Changing a minibinder against a STAS/SEC14 domain-containing protein

The target is a STAS/SEC14 domain-containing protein from Alphaproteobacteria.

Target sequence: MPLYWTIDSRQQLVVVTAEGDVTRADVDDYLDAIEGGGAVAYRKLCDGRAGSLVMTHDEMMAVAVRFRSYHHRPVGALAIVLPHDKAEPVARMLGILASAERPLKLFTSLAPAQRWIDSLVPAQ

Starting binder sequence: MKIIKVIAEFNLKKGIVKLFFPDGKFIISNFKRLKGLNKRYYLEENARYILELRERKNKKTGLYEFEILEKEKE

A model of the two together, with the target as the first chain:
Amino acid sequence: MPLYWTIDSRQQLVVVTAEGDVTRADVDDYLDAIEGGGAVAYRKLCDGRAGSLVMTHDEMMAVAVRFRSYHHRPVGALAIVLPHDKAEPVARMLGILASAERPLKLFTSLAPAQRWIDSLVPAQ
Amino acid sequence: MKIIKVIAEFNLKKGIVKLFFPDGKFIISNFKRLKGLNKRYYLEENARYILELRERKNKKTGLYEFEILEKEKE
């Protein structure tokens, strides 16, 4: 299980850490938990520095479609931390997905990502 | 560092735990976020547990971490 996540209603915050190979099934399980936990509107901080996406193009598109299914809802901000050499494929996928519905930023280190997340007021 | 008691519900098929705090707030996490879960093989699917947790805020990440100190079937 390469995704380690916590949904915290006290902070209205989701924290995700990726370690190792992340598959479509791992992302689907995480999104199922977000929906089941009522956390679609929570701010999300995803540290992907130790992870790698292991998905085909079709699997990435399926994930993209699922992410896009939330764009007509109040969706919480998403901060993703990736090293420079891993950011390009994720940025391309997120660029396809990121309509105007949520604040979304890529970072190369955790501290600025945390500060950005802390500066946001959660959707009501 | 803080010691708190919570009610825990485990979903063994999905590897998920839900913690209910006395004030009605909750945390949902996969099992690996809770230290001390190596005793989980004694968990019953339809049971609720009272956990005594050590709660600590990690200064480097700003995130709360939990360690199970005691476990009791409710």

All structures and binding outcomes here are computed predictions, and none has been measured in an experiment.

1. The first change is p.Asn30Gln. In the binder's third strand, Asn30 rests against target Met1 and Trp5 and hydrogen-bonds to the backbone of Leu3 and Trp5. Set against the starting design, the variant has superior predicted binding and becomes the current lead. Glutamine keeps the same partners, while binder Tyr64 gains a hydrogen bond to target Gln11 and binder Ser29 loses one to Thr6. The longer side chain may bring its amide to the target backbone more comfortably, though the contacts alone do not explain the gain.

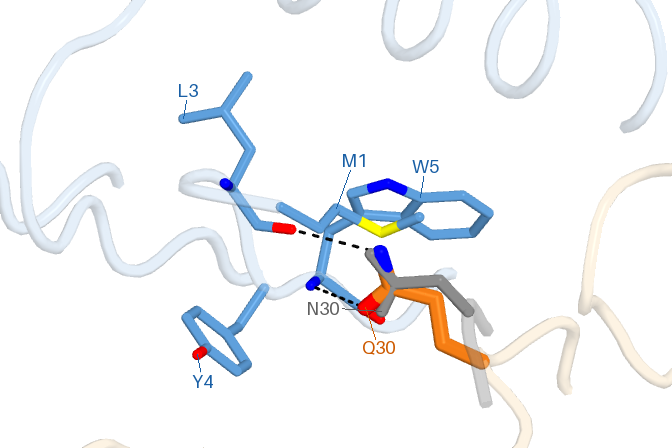
Close-up of p.Asn30Gln with the old side chain in gray, the new one in orange, and target Met1, Leu3, Tyr4 and Trp5 in blue. In every panel, a dashed line is a polar contact in that particular model; the text follows the consensus of the predictions, so the two can differ.

2. Next comes p.Arg33Phe, in a binder loop where arginine lies against target Tyr4. Predicted binding is up on the current lead, and the change is carried forward. Phenylalanine also lies against Tyr4, and binder Tyr64 now packs on target Thr6 and hydrogen-bonds to it through its own backbone. An aromatic ring is probably a better partner for the tyrosine than a flexible, charged side chain.

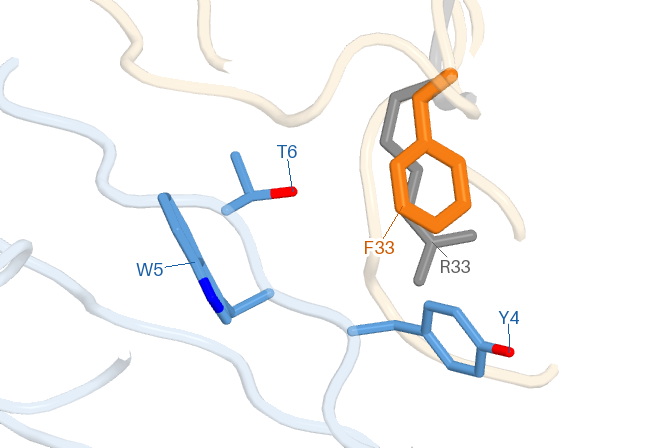
Close-up of p.Arg33Phe with target Tyr4, Trp5 and Thr6.

3. The change p.Gly62Leu adds a side chain in the binder's fifth strand, where glycine only grazes target Val15. This form is predicted to grip the target far less tightly, so glycine stays. Leucine makes only glancing contact with target Asp8 and Gln11. Binder Ser29 gains hydrogen bonds to target Trp5 and Thr6, but binder Leu63 leaves Tyr4 and Trp5, and binder Ile27 leaves Arg10. Glycine may provide room, or a backbone shape, that lets its neighbor Leu63 settle onto the target.

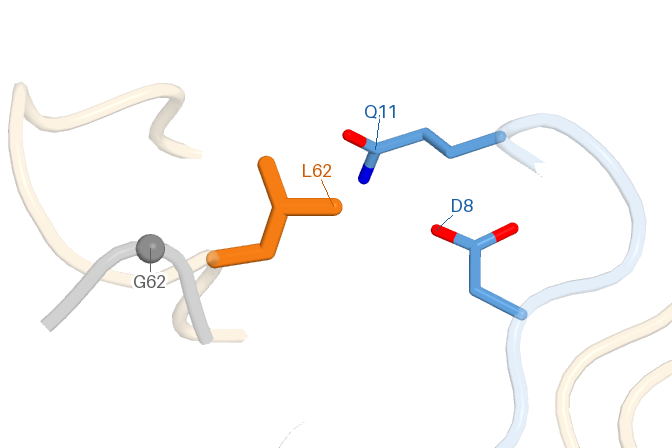
Close-up of p.Gly62Leu with target Asp8 and Gln11, the old binder laid onto the new pose.

4. In p.Ser29Val, the residue replaced is a third-strand serine of the binder that now only brushes target Trp5. If this change is applied, binding is expected to go up, and the variant becomes the current lead. Valine itself makes only light contact with Trp5 and Thr6. Elsewhere, binder Lys14 forms a salt bridge with target Asp32, and binder Ile27 loses its contact with Arg10. Because valine branches at its beta carbon and favors strands, it may help by steadying the strand that pairs with the target.

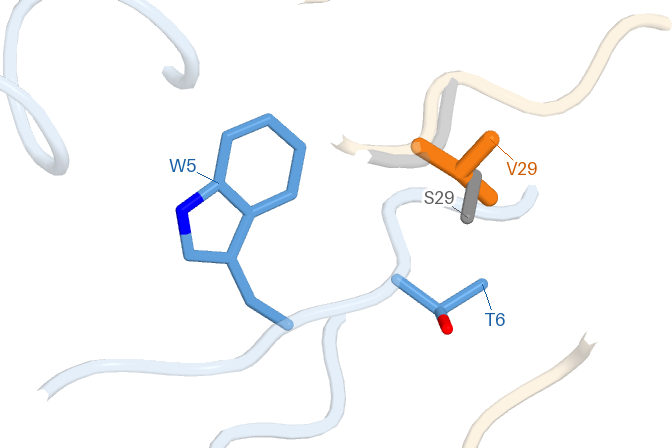
Close-up of p.Ser29Val with target Trp5 and Thr6.

5. On the same binder strand, p.Ile27Asn replaces an isoleucine that packs against target Thr6 and Asp8. The predicted effect on binding is a large reduction, and the change is dropped. Asparagine touches Asp8 but not Thr6. The binder also loses the Lys14 salt bridge, the contact of Leu63 with target Trp5, and the backbone hydrogen bond from Tyr64 to Thr6. Such scattered losses suggest that a polar residue with little preference for strands unsettles the whole pairing.

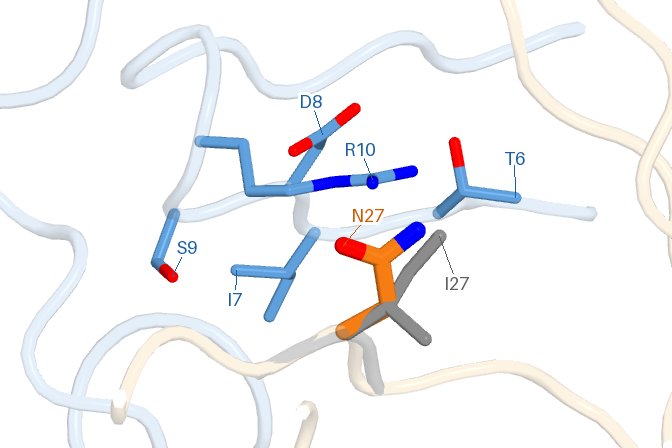
Close-up of p.Ile27Asn with target Thr6 through Arg10.

6. The change p.Lys25Thr shortens a third-strand binder residue that lies against target Arg10. Compared with the current lead, the variant's modelled binding is essentially indistinguishable, and lysine is retained. Threonine keeps the contact with Arg10. Removing a positive charge beside an arginine might seem helpful, but neither charge nor length appears to matter much here.

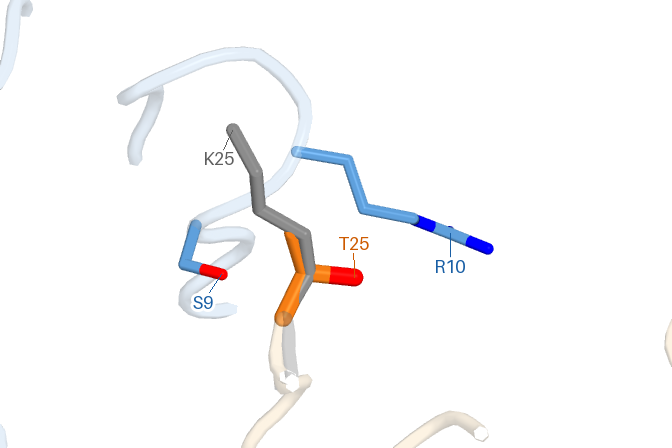
Close-up of p.Lys25Thr with target Ser9 and Arg10.

7. Back in the binder's fifth strand, p.Leu63Val alters a leucine that contacts target Tyr4, Trp5 and Val15. Predicted binding is sharply down, so the current lead stands. Valine reaches only Val15, and neighboring binder Tyr64 stops packing on target Thr6. Both side chains are hydrophobic, so the likely problem is reach: valine is a carbon shorter and cannot span this patch. A residue that helps at one strand position need not help at another.

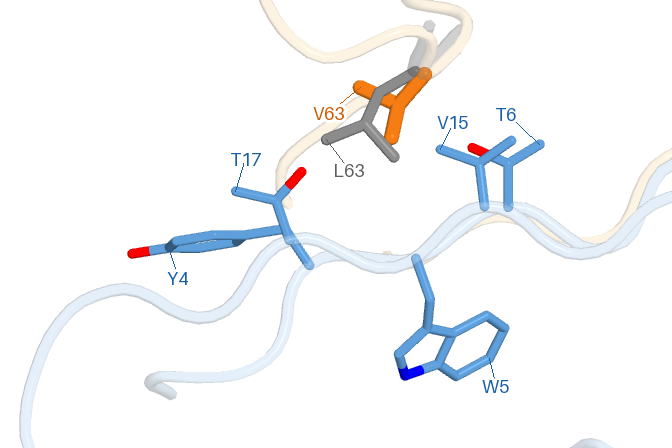
Close-up of p.Leu63Val with target Tyr4, Trp5, Thr6, Val15 and Thr17.

8. The change p.Phe21Trp enlarges a ring in the binder's second strand that rests on target Arg10. This form is predicted to hold the target about as tightly as the current lead, and it is not adopted. Tryptophan still rests on Arg10, while binder Gln30 gains contact with target Met1 and binder Ile27 loses Thr6. Aromatic rings pair well with arginine's flat, charged end, and the smaller ring probably supplies what is needed already.

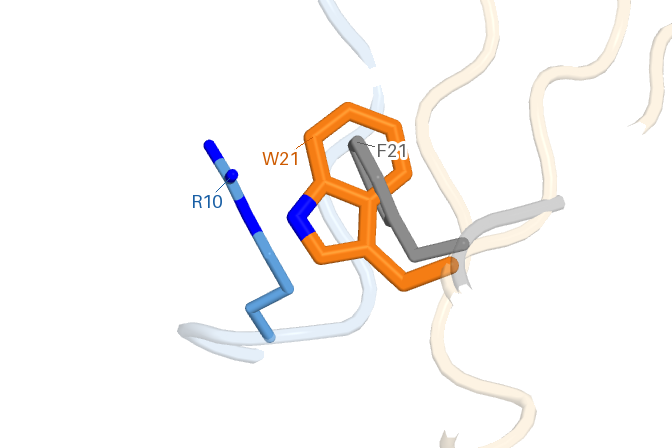
Close-up of p.Phe21Trp with target Arg10.

9. With p.Gln30Trp, a large ring replaces the binder glutamine that packs on target Trp5 and hydrogen-bonds to the backbone of Leu3 and Trp5. If this change is made, computed binding falls steeply, so glutamine stays. Tryptophan touches Met1, Tyr4 and Trp5 and keeps the bond to Trp5, but loses the one to Leu3. Nearby packing shifts, with binder Leu63 leaving target Tyr4, and the Lys14 salt bridge disappears. An amide can both donate and accept hydrogen bonds, whereas tryptophan's ring nitrogen only donates. That difference, along with the added bulk, may explain why touching more of the target does not pay.

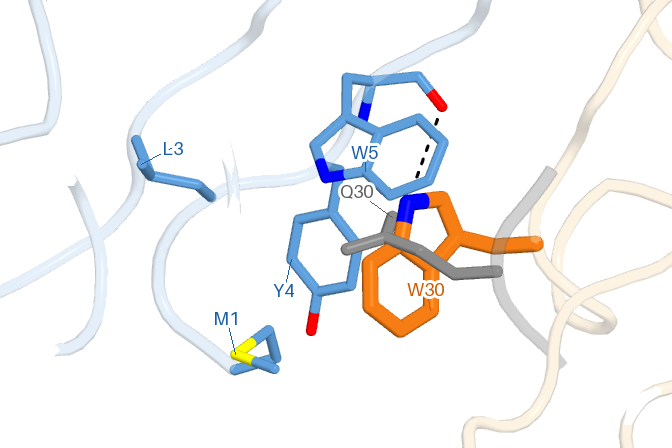
Close-up of p.Gln30Trp with target Met1, Leu3, Tyr4 and Trp5.

10. The change p.Val29Ala trims the binder valine that lightly touches target Trp5 and Thr6. Judged against the current lead, the predicted effect is a reduction, and valine is kept. Alanine only skims Trp5. Binder Ile27 shifts from target Thr6 to Arg10, binder Tyr64 gains a hydrogen bond to Arg10, and the Lys14 salt bridge is lost. Valine now outperforms both serine and alanine with little direct contact, which fits the idea that it supports the strand's shape.

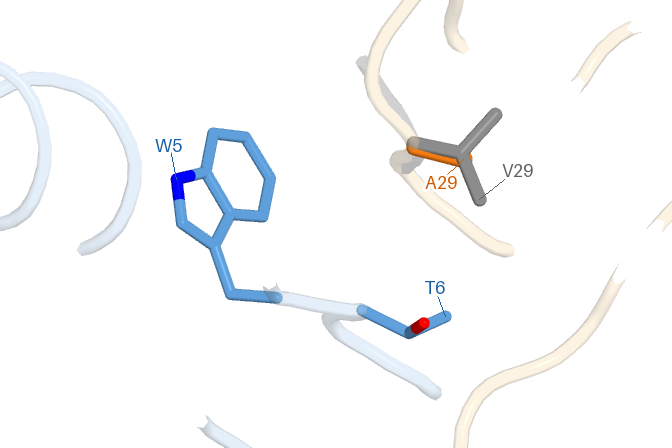
Close-up of p.Val29Ala with target Trp5 and Thr6.

11. In p.Tyr64Ser, the binder gives up a fifth-strand tyrosine that packs on target Thr6 and hydrogen-bonds to it through the backbone. The variant's predicted binding is far inferior to that of the current lead, and it is set aside. Serine is only marginally in touch with Thr6 and Arg10. Binder Val29 and Leu63 pick up packing on Thr6, evidently without compensating. Any residue has a backbone, so losing this hydrogen bond suggests that the ring helps hold the chain in position to make it.

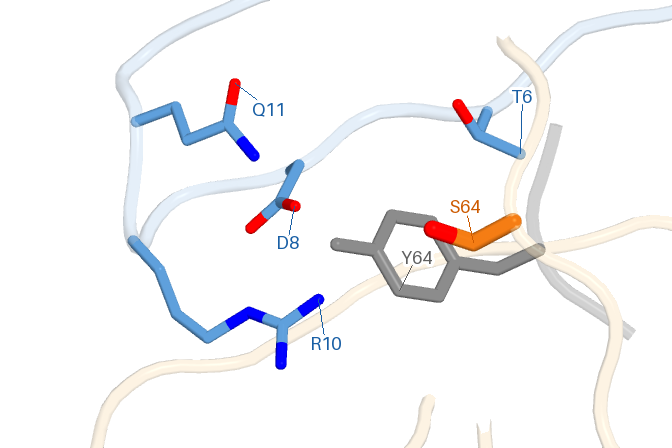
Close-up of p.Tyr64Ser with target Thr6, Asp8, Arg10 and Gln11.

12. The change p.Lys32Phe falls in a binder loop, where lysine lies against target Tyr4. Predicted binding is about flat, and the current lead is unchanged. Phenylalanine contacts Tyr4 and Met1, and binder Gln30 also reaches Met1. With binder Phe33 already on the tyrosine, another ring may have little to add, and the target's probably mobile first residue may be a poor anchor.

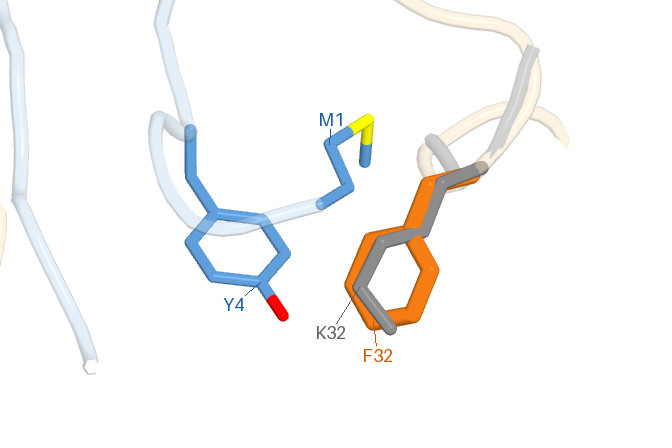
Close-up of p.Lys32Phe with target Met1 and Tyr4.

13. Next, p.Phe26Asn replaces a third-strand binder residue that packs on target Ser9 and uses its backbone to hydrogen-bond with that serine's backbone and side chain. This form is expected to grip the target roughly as tightly, and it is not carried forward. Asparagine loses the packing but preserves the hydrogen bonds. The backbone therefore seems to do the work here, in contrast to binder position 27 next door, where asparagine is costly.

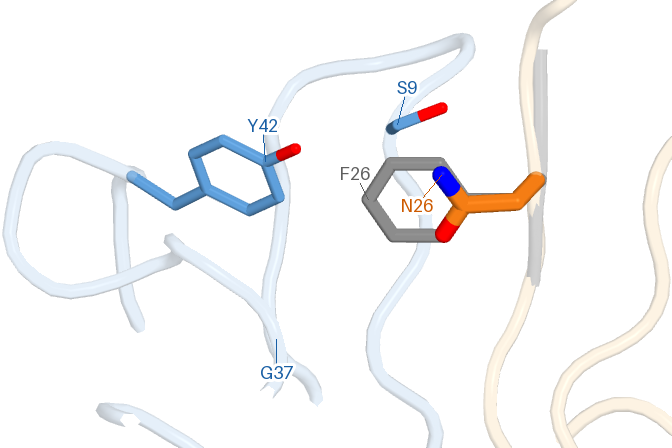
Close-up of p.Phe26Asn with target Ser9, Gly37 and Tyr42.

14. The change p.Lys14Arg concerns the binder loop lysine that forms a salt bridge with Asp32 on a target helix. If it is applied, modelled binding stays about flat, so lysine remains. Arginine keeps the salt bridge and adds packing against Asp32. Both residues are long and positively charged, which probably makes them interchangeable here.

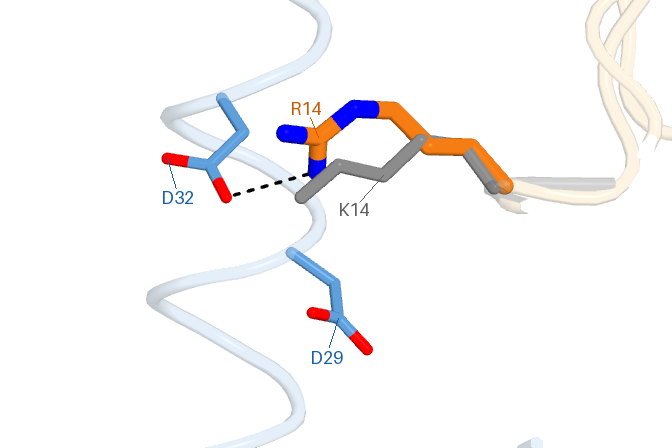
Close-up of p.Lys14Arg with target Asp29 and Asp32.

15. In another binder loop, p.Lys60Met removes the charge from a residue that scarcely reaches target Leu110. The predicted effect on binding is roughly neutral, and the change is not kept. Methionine is similarly remote from Leu110. A hydrophobic side chain could suit a leucine partner, but this one seems too distant to bury useful surface.

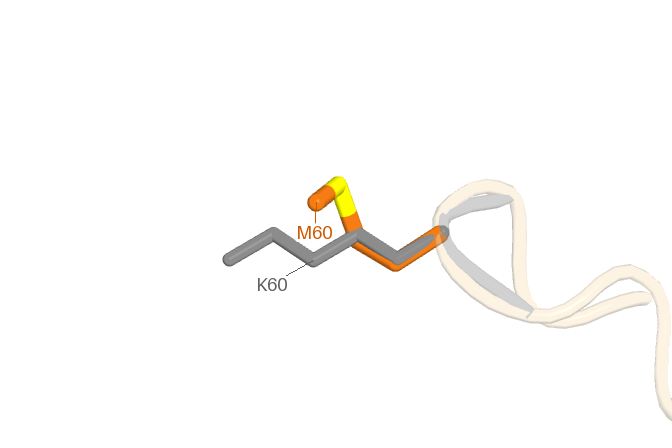
Close-up of p.Lys60Met, with no target residue near enough to be drawn.

16. The change p.Phe21Tyr adds a hydroxyl to the binder ring that rests on target Arg10. Set against the current lead, the variant shows much the same computed binding, and phenylalanine stays. Tyrosine keeps the packing and adds a hydrogen bond to Arg10. That bond may merely replace one with water, which would explain why it brings no clear benefit.

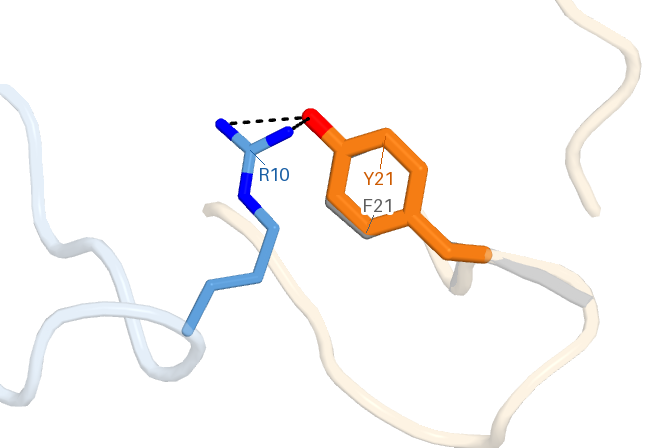
Close-up of p.Phe21Tyr with target Arg10.

17. With p.Tyr64Arg, a positive charge replaces the binder tyrosine that packs on target Thr6 and bonds to it through the backbone. Predicted binding is far down, and tyrosine is retained. Arginine forms a salt bridge with target Asp8 but gives up the Thr6 contacts. Target Arg10 loses binder Phe21 and Glu55 and pairs with binder Asp23 instead, while the backbone of binder Thr61 bonds to target Thr17 and binder Leu63 packs on Thr6. As with serine, losing the ring's fit against Thr6 is the likely cause, and the new charge pairs do not make up for it.

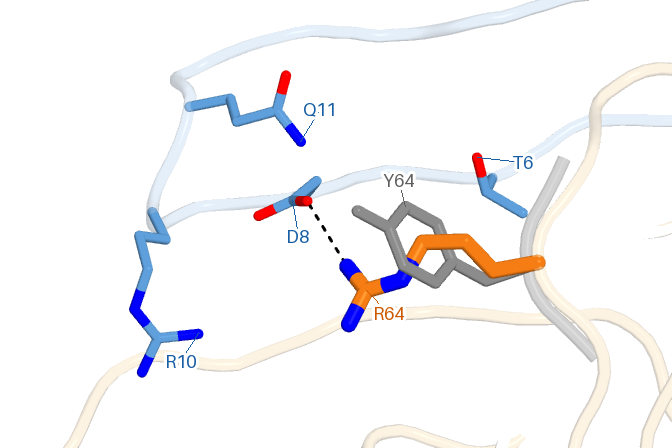
Close-up of p.Tyr64Arg with target Thr6, Asp8, Arg10 and Gln11.

18. The change p.Lys14Gln neutralizes the binder's side of the salt bridge with target Asp32. This form is predicted to hold the target about as tightly, and the current lead stands. Glutamine only brushes target Asp32 and Ala33, and the bridge is gone. The bridge thus appears dispensable, perhaps because water competes for both charges. Its appearance is unlikely to explain the gain from p.Ser29Val, or its disappearance the losses in other variants.

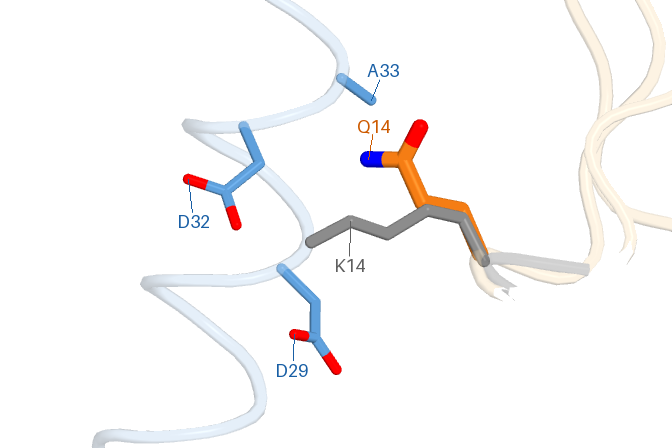
Close-up of p.Lys14Gln with target Asp29, Asp32 and Ala33.

19. The change p.Ile28Phe sits in the binder's third strand, where isoleucine packs on target Trp5 and Ile7 and pairs backbone to backbone with Ile7. If it is applied, binding is expected to go down, so isoleucine stays. Phenylalanine keeps these contacts and extends to target Ala33 and Gly37. The contacts do not account for the decline, though the ring may crowd the target helix or support the strand less well than a beta-branched residue.

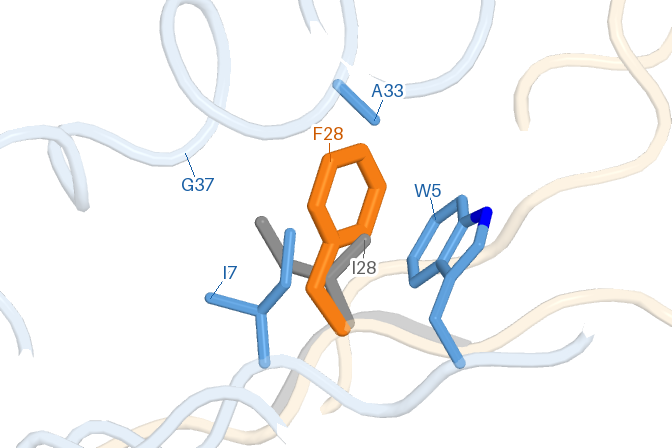
Close-up of p.Ile28Phe with target Trp5, Ile7, Ala33 and Gly37.

The best design overall is variant 4, which combines p.Asn30Gln, p.Arg33Phe and p.Ser29Val. Its predicted binding is far better than that of the starting design, and its interface is modelled with confidence.

Final binder sequence: MKIIKVIAEFNLKKGIVKLFFPDGKFIIVQFKFLKGLNKRYYLEENARYILELRERKNKKTGLYEFEILEKEKE

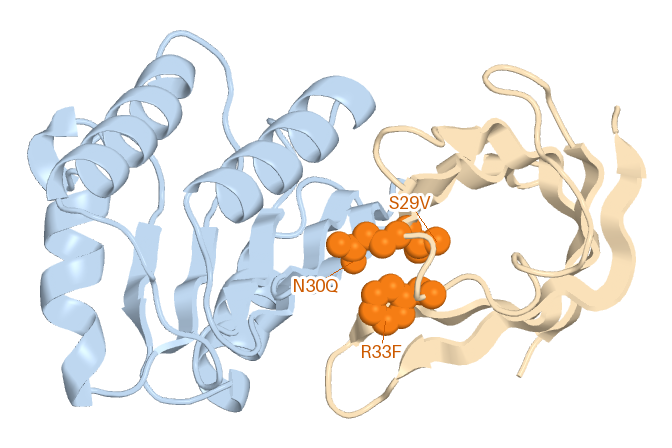
The whole final complex, with the target in pale blue, the binder in pale orange, and the side chains that differ from the start as orange spheres.

Against this target, the predictions favor a binder that lays a strand along target residues Leu3 to Ser9. The backbones of binder positions 26 and 28 pair with Ser9 and Ile7. Beta-branched hydrophobic residues do best through the middle of that strand, as Ile27, Ile28 and Val29. At binder position 30, glutamine's amide is the preferred partner for the backbone of target Leu3 and Trp5.

Around that pairing, the predictions favor well-fitted packing. Binder Phe33 offers a ring to target Tyr4, binder Leu63 spans Tyr4, Trp5 and Val15, and binder Tyr64 covers Thr6, with glycine preferred over leucine at position 62. Binder Ile16 on target Trp5 and the salt bridge from binder Glu55 to target Arg10 are also present, but neither position is varied, so their importance is unknown. Binder position 21 accepts phenylalanine, tyrosine or tryptophan against Arg10, and the side chains at 14, 25, 26, 32 and 60 tolerate the changes tried.

The predictions argue against adding bulk at binder positions 28, 30 and 62, shortening the side chains at 29 and 63, making 27 polar, or trading the ring at 64 for serine or arginine. Extra contacts at the rim bring little in these models, and a new salt bridge does not compensate for lost packing along the target's first strand.